# Fitting a minibinder to ribosome-binding factor A

The target is bacterial ribosome-binding factor A: MSRRSEMLGSTIQRELADFIMRELSDPRLPTIVSITRVKVTDDLEYADVYVTMMATEGQKVAGLNALKHSAGLMRTRLTKSLSLRQAPFIRFHHDEQLQKELSILDVLENLRREREATEASNAPPADDAVDAPAETQATTDAATPDAKP

The starting design is a 94-residue minibinder: SKKDERILGMIKRIDDFFDEFDELLNWLLSKADAGSKKNIKKARVYYKAAGVAIGTVSVYIELVKYPESKEALKKLKEKIKKSYEKAEKFLKEN

Two binder helices cover a site with three parts: a target helix around M21 and R22, a strand surface carrying I32, S34 and M54, and a mostly helical stretch from L98 to T118. That stretch offers a hydrophobic face (I104, V107, L108 and L111) flanked by charged residues.

Every structure and binding effect described here is computed, not measured. Each variant is made from, and compared with, the working design, meaning the best so far. Mutations are always in the binder.

## Salt bridges flanking the hydrophobic face

What does E20D do, given that E20 in the binder's first helix forms a salt bridge with target R112?

Prediction: Binding is expected to stay about the same, and E20 is kept. The shorter aspartate only grazes R112, suggesting that this bridge contributes little.

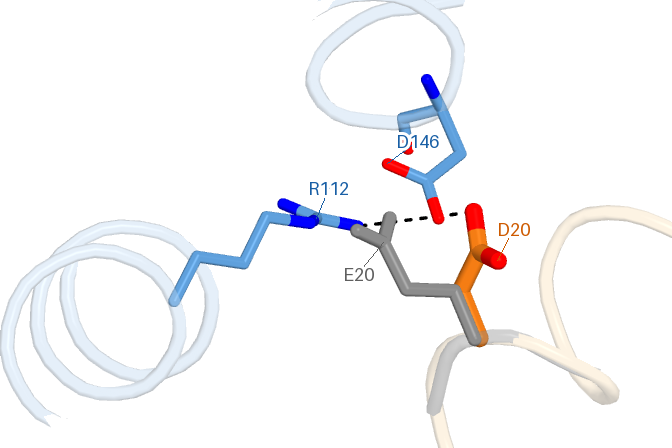
E20D is shown with the old side chain in gray, the new one in orange, and target R112 and D146 in blue. Each close-up shows one of several predicted models, with close polar atoms joined by dashes; only those that persist from model to model count as bonds in the text.

On the binder's second helix, K48 pairs with target E101. What happens with K48L?

Prediction: This is a far poorer predicted binder, and it is set aside. Losing the charge pair may matter in this sequence context, but the variant cannot be placed reliably on the target, so the cause is uncertain.

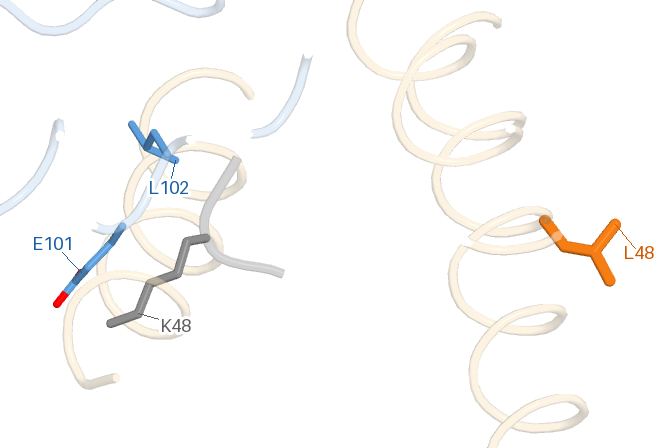
K48L is overlaid on the working design's pose, beside target E101 and L102.

## Packing around the hydrophobic face

Binder W27 lies against target L111, E114 and R115, while binder V52 meets target M54. How does W27Y/V52L fare?

Prediction: Modelled binding is essentially unchanged, and neither mutation is kept. Tyrosine holds the same three contacts, so a smaller ring may suffice. Leucine only brushes target S34, T52, M54 and L102.

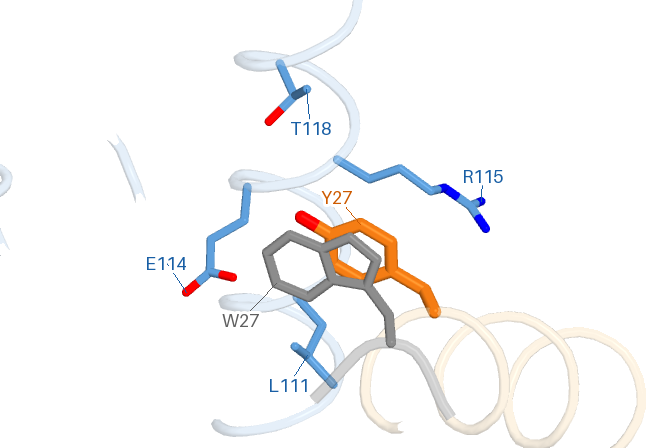
W27Y appears with target L111, E114, R115 and T118.

What about V45I, which adds a carbon where the binder's valine touches target I104 and V107?

Prediction: The variant is a comparable predicted binder, so V45 stays. Isoleucine meets the same two residues, apparently gaining nothing from its size.

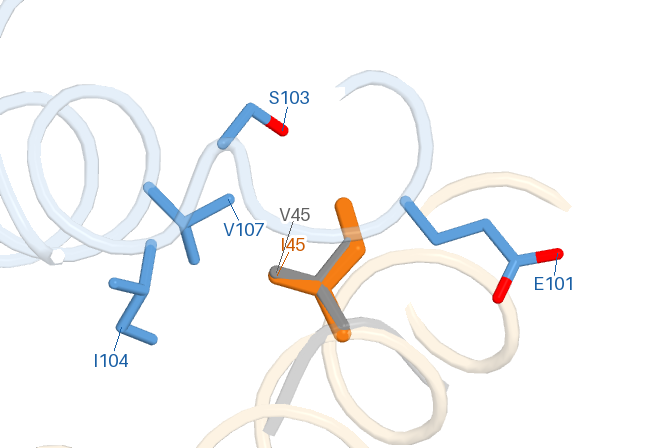
V45I is shown among target E101, S103, I104 and V107.

## The R22 helix and the central aromatic

K3, near the binder's N-terminus, has no consistent target contact. What does reversing its charge with K3E do?

Prediction: K3E is predicted to strengthen binding and joins the working design. Glutamate forms a salt bridge with target R22, which binder I7 and K65 now also touch. Offering a negative charge to that arginine is the likely benefit.

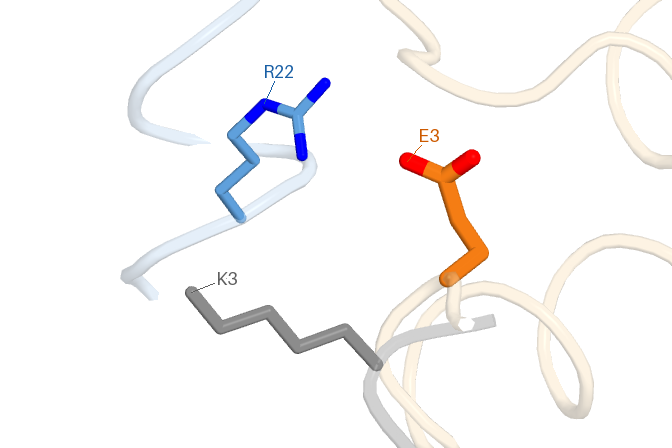
K3E is shown by target R22, with the previous binder overlaid on the new pose.

Binder Y46 sits on target I104, V107, L108 and L111, while binder V59 scarcely reaches target A17. How does Y46F/V59M compare?

Prediction: It is a better predicted binder, and both mutations carry forward. Phenylalanine keeps all four contacts, and methionine settles against target Q13 and A17. Shedding a hydroxyl on a nonpolar surface could help, as could the longer reach at 59; this pair alone cannot separate them.

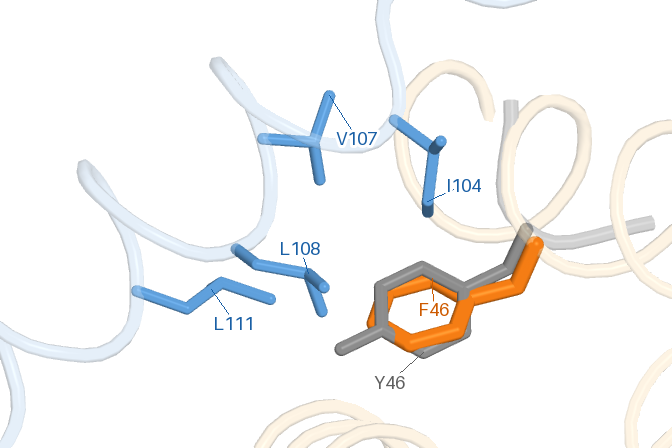
Y46F faces target I104, V107, L108 and L111.

What if F46S puts serine in place of the ring covering those four hydrophobic target residues?

Prediction: The mutation is predicted to weaken binding and is dropped. Serine makes only glancing contact with target I104 and V107, and is probably too small and polar to cover the patch.

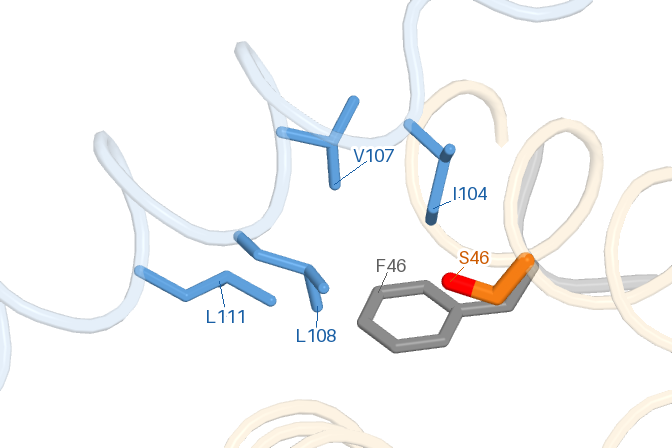
F46S is drawn with target I104, V107, L108 and L111.

## The strand surface and neighboring helices

In the working design, A49 touches target I104 and V52 touches target M54. What comes of A49V/V52E?

Prediction: Predicted binding is much weaker, so the pair is discarded. V49 reaches target M54 as well as I104, but E52 only skims target S34, T52 and L98, and binder K42 loses its bridge to target E114. Crowding at 49 or a charge beside nonpolar residues at 52 could be responsible.

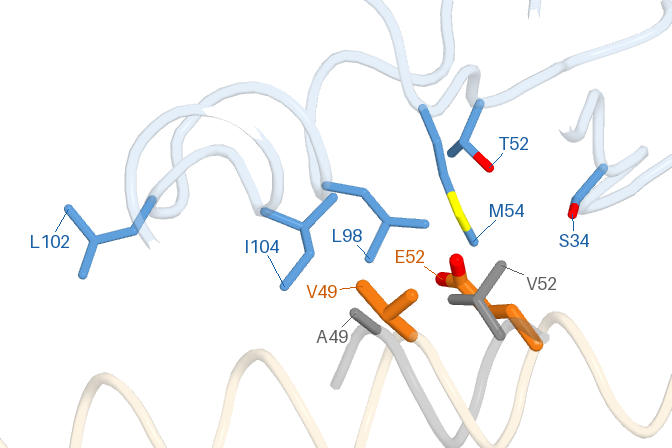
A49V and V52E appear with target S34, T52, M54, L98, L102 and I104.

Binder L28 rests on target L111, and binder M59 on target Q13 and A17. What does L28Y/M59I change?

Prediction: It gives a poorer predicted binder and is not kept. Tyrosine still meets L111, while isoleucine hardly reaches Q13 and A17. The shorter, branched side chain at 59 is a plausible cause, though the added bulk at 28 may contribute.

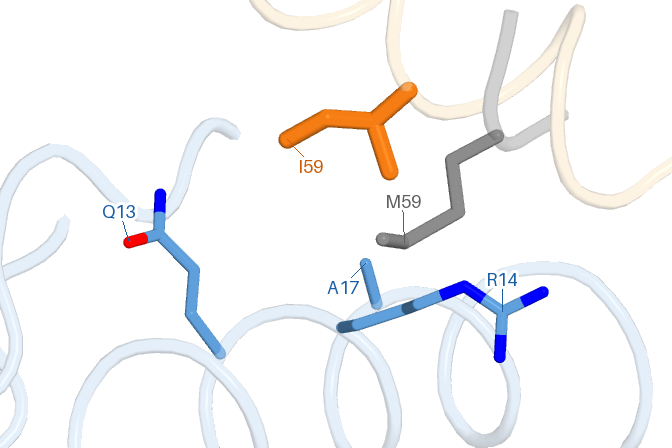
M59I is shown near target Q13, R14 and A17.

What happens when F46Y restores the hydroxyl to the ring lying on target I104, V107, L108 and L111?

Prediction: Binding is predicted to weaken, so F46 stays. Tyrosine touches the same residues, so the likely cost is burying a polar group among hydrocarbons. Because binder M59 is unchanged, this comparison isolates a preference for phenylalanine.

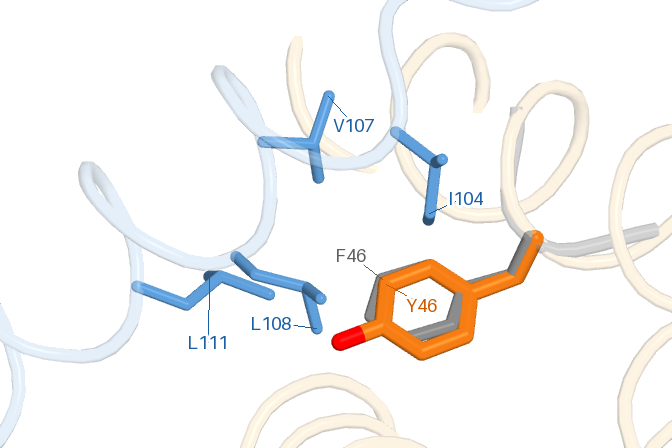
F46Y sits opposite target I104, V107, L108 and L111.

How does W27Y/V52K fare, replacing the tryptophan on target L111, E114 and R115 and the valine on target M54?

Prediction: This is a much poorer predicted binder, and the working design stands. Tyrosine retains its three partners, but lysine leaves M54 and merely brushes target S34 and L98. Binder K42's bridge to target E114 also disappears. Since W27Y was tolerated alongside V52L, suspicion falls on the charge at 52.

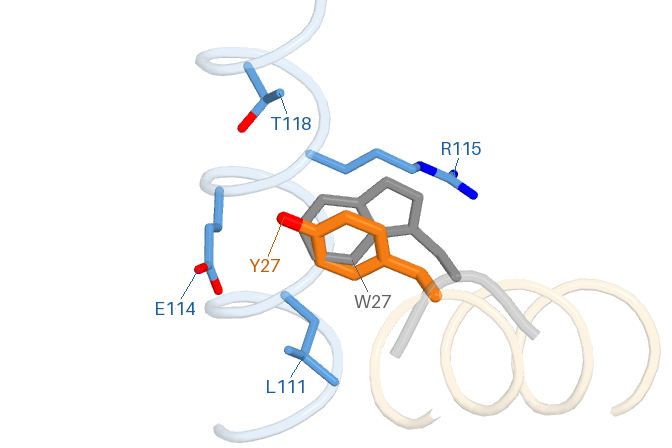
W27Y is drawn beside target L111, E114, R115 and T118.

## The outer contacts around E114 and M21

Binder K42 touches target V107 and pairs with E114, while binder F46 covers the hydrophobic face. What is the effect of K42N/F46Y?

Prediction: The pair is predicted to weaken binding and is left out. Asparagine keeps the V107 contact but loses the salt bridge, and tyrosine keeps the ring's four neighbors. F46Y is unfavorable alone, so the cost of K42N is unclear.

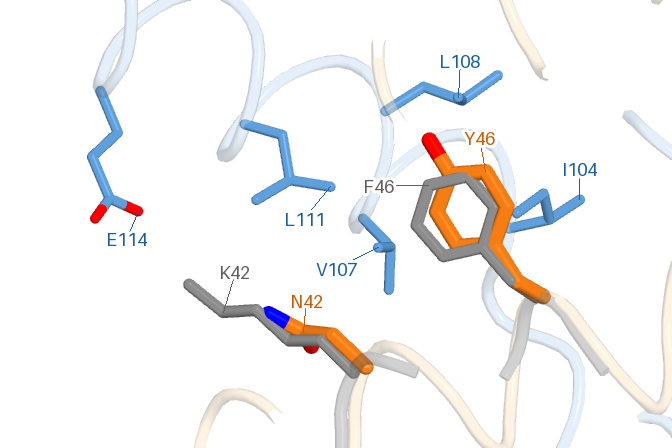
K42N and F46Y are shown with target I104, V107, L108, L111 and E114.

Across the site, binder E3 pairs with target R22 and binder Y60 leans on target M21. What follows from E3D/Y60L?

Prediction: Computed binding weakens sharply, and neither mutation is kept. Both new residues hold their partners, while M21 gains contact with binder I7 and loses it with binder L63. These modest shifts do not explain so large a drop.

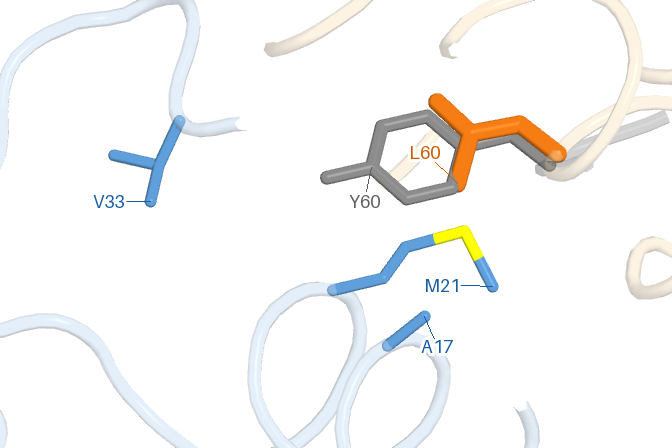
Y60L appears near target A17, M21 and V33.

What does W27Q/A49V do, with W27 spanning target L111, E114 and R115, and A49 against target I104?

Prediction: It makes a far poorer predicted binder and is set aside. Glutamine touches L111 and hydrogen-bonds to its backbone, but gives up E114 and R115. Valine meets target M54, L102 and I104. Lost aromatic coverage, crowding at 49, or both may be at fault.

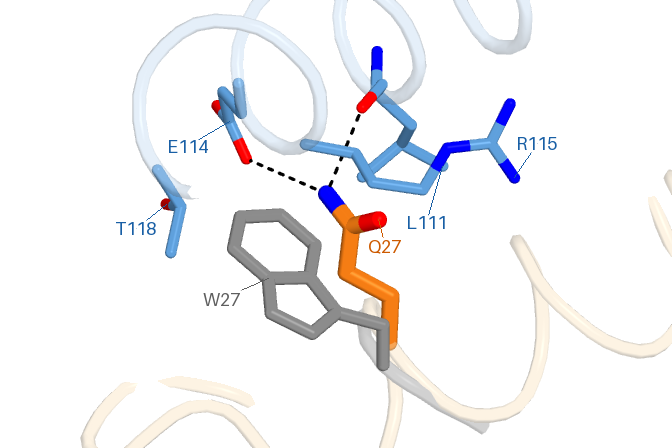
W27Q is shown against target L111, E114, R115 and T118.

## The patch around E101

Binder Y47 makes no lasting target contact, while K48 lies against target E101 and forms a salt bridge with it. How does Y47K/K48L compare?

Prediction: It is a better predicted binder and becomes the working design. K47 has no steady partner either, but L48 nestles against target L98, E101 and L102, so nonpolar packing may replace the bridge. K48L alone was strongly unfavorable in the starting design. The difference could come from K47 preserving a nearby positive charge, or from the mutations adopted in between.

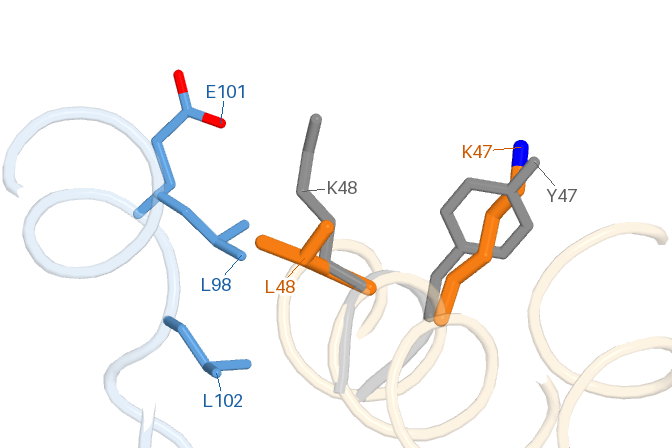
Y47K and K48L are drawn with target L98, E101 and L102.

What if L48F puts a ring where leucine meets target L98, E101 and L102?

Prediction: The mutation is predicted to weaken binding greatly, so L48 stays. Phenylalanine finds no stable target contact, and binder V45 and V52 lose touch with target S103 and L98, respectively. The rigid ring probably has the wrong shape for this patch.

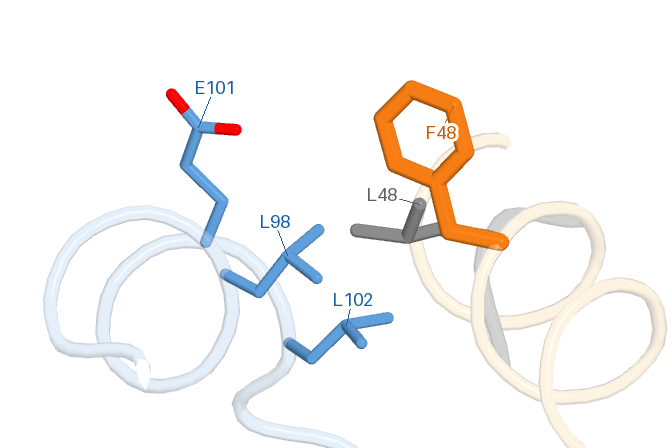
L48F is shown beside target L98, E101 and L102.

## The whole interface

The best design carries K3E/Y46F/Y47K/K48L/V59M. It is a far better predicted binder than the start, with a confidently modelled interface.

Its sequence is: SKEDERILGMIKRIDDFFDEFDELLNWLLSKADAGSKKNIKKARVFKLAAGVAIGTVSMYIELVKYPESKEALKKLKEKIKKSYEKAEKFLKEN

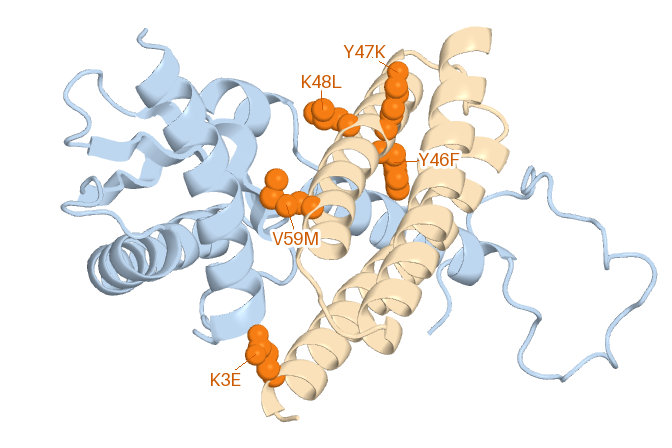
The final complex shows the target in pale blue and the binder in pale orange, with side chains that differ from the start as orange spheres.

What does this target want? The predictions favor a nonpolar core, with binder F17, F21, L24, V45 and F46 covering the target's hydrophobic face. Position 46 prefers phenylalanine to tyrosine or serine. Binder I14 and F18 extend the packing to target I32, and binder M10 and Y60 to target M21.

Around that core, they favor glutamate at binder position 3, facing target R22, and an aromatic ring at 27. Methionine at 59 and leucine at 48 with lysine at 47 also belong to the best combination, though their separate contributions are unresolved.

The predictions argue against phenylalanine at 48, and against assuming that leucine works there in any background. More tentatively, because the evidence comes from paired mutations, they favor keeping 49 small, keeping 52 uncharged and retaining tyrosine at 60.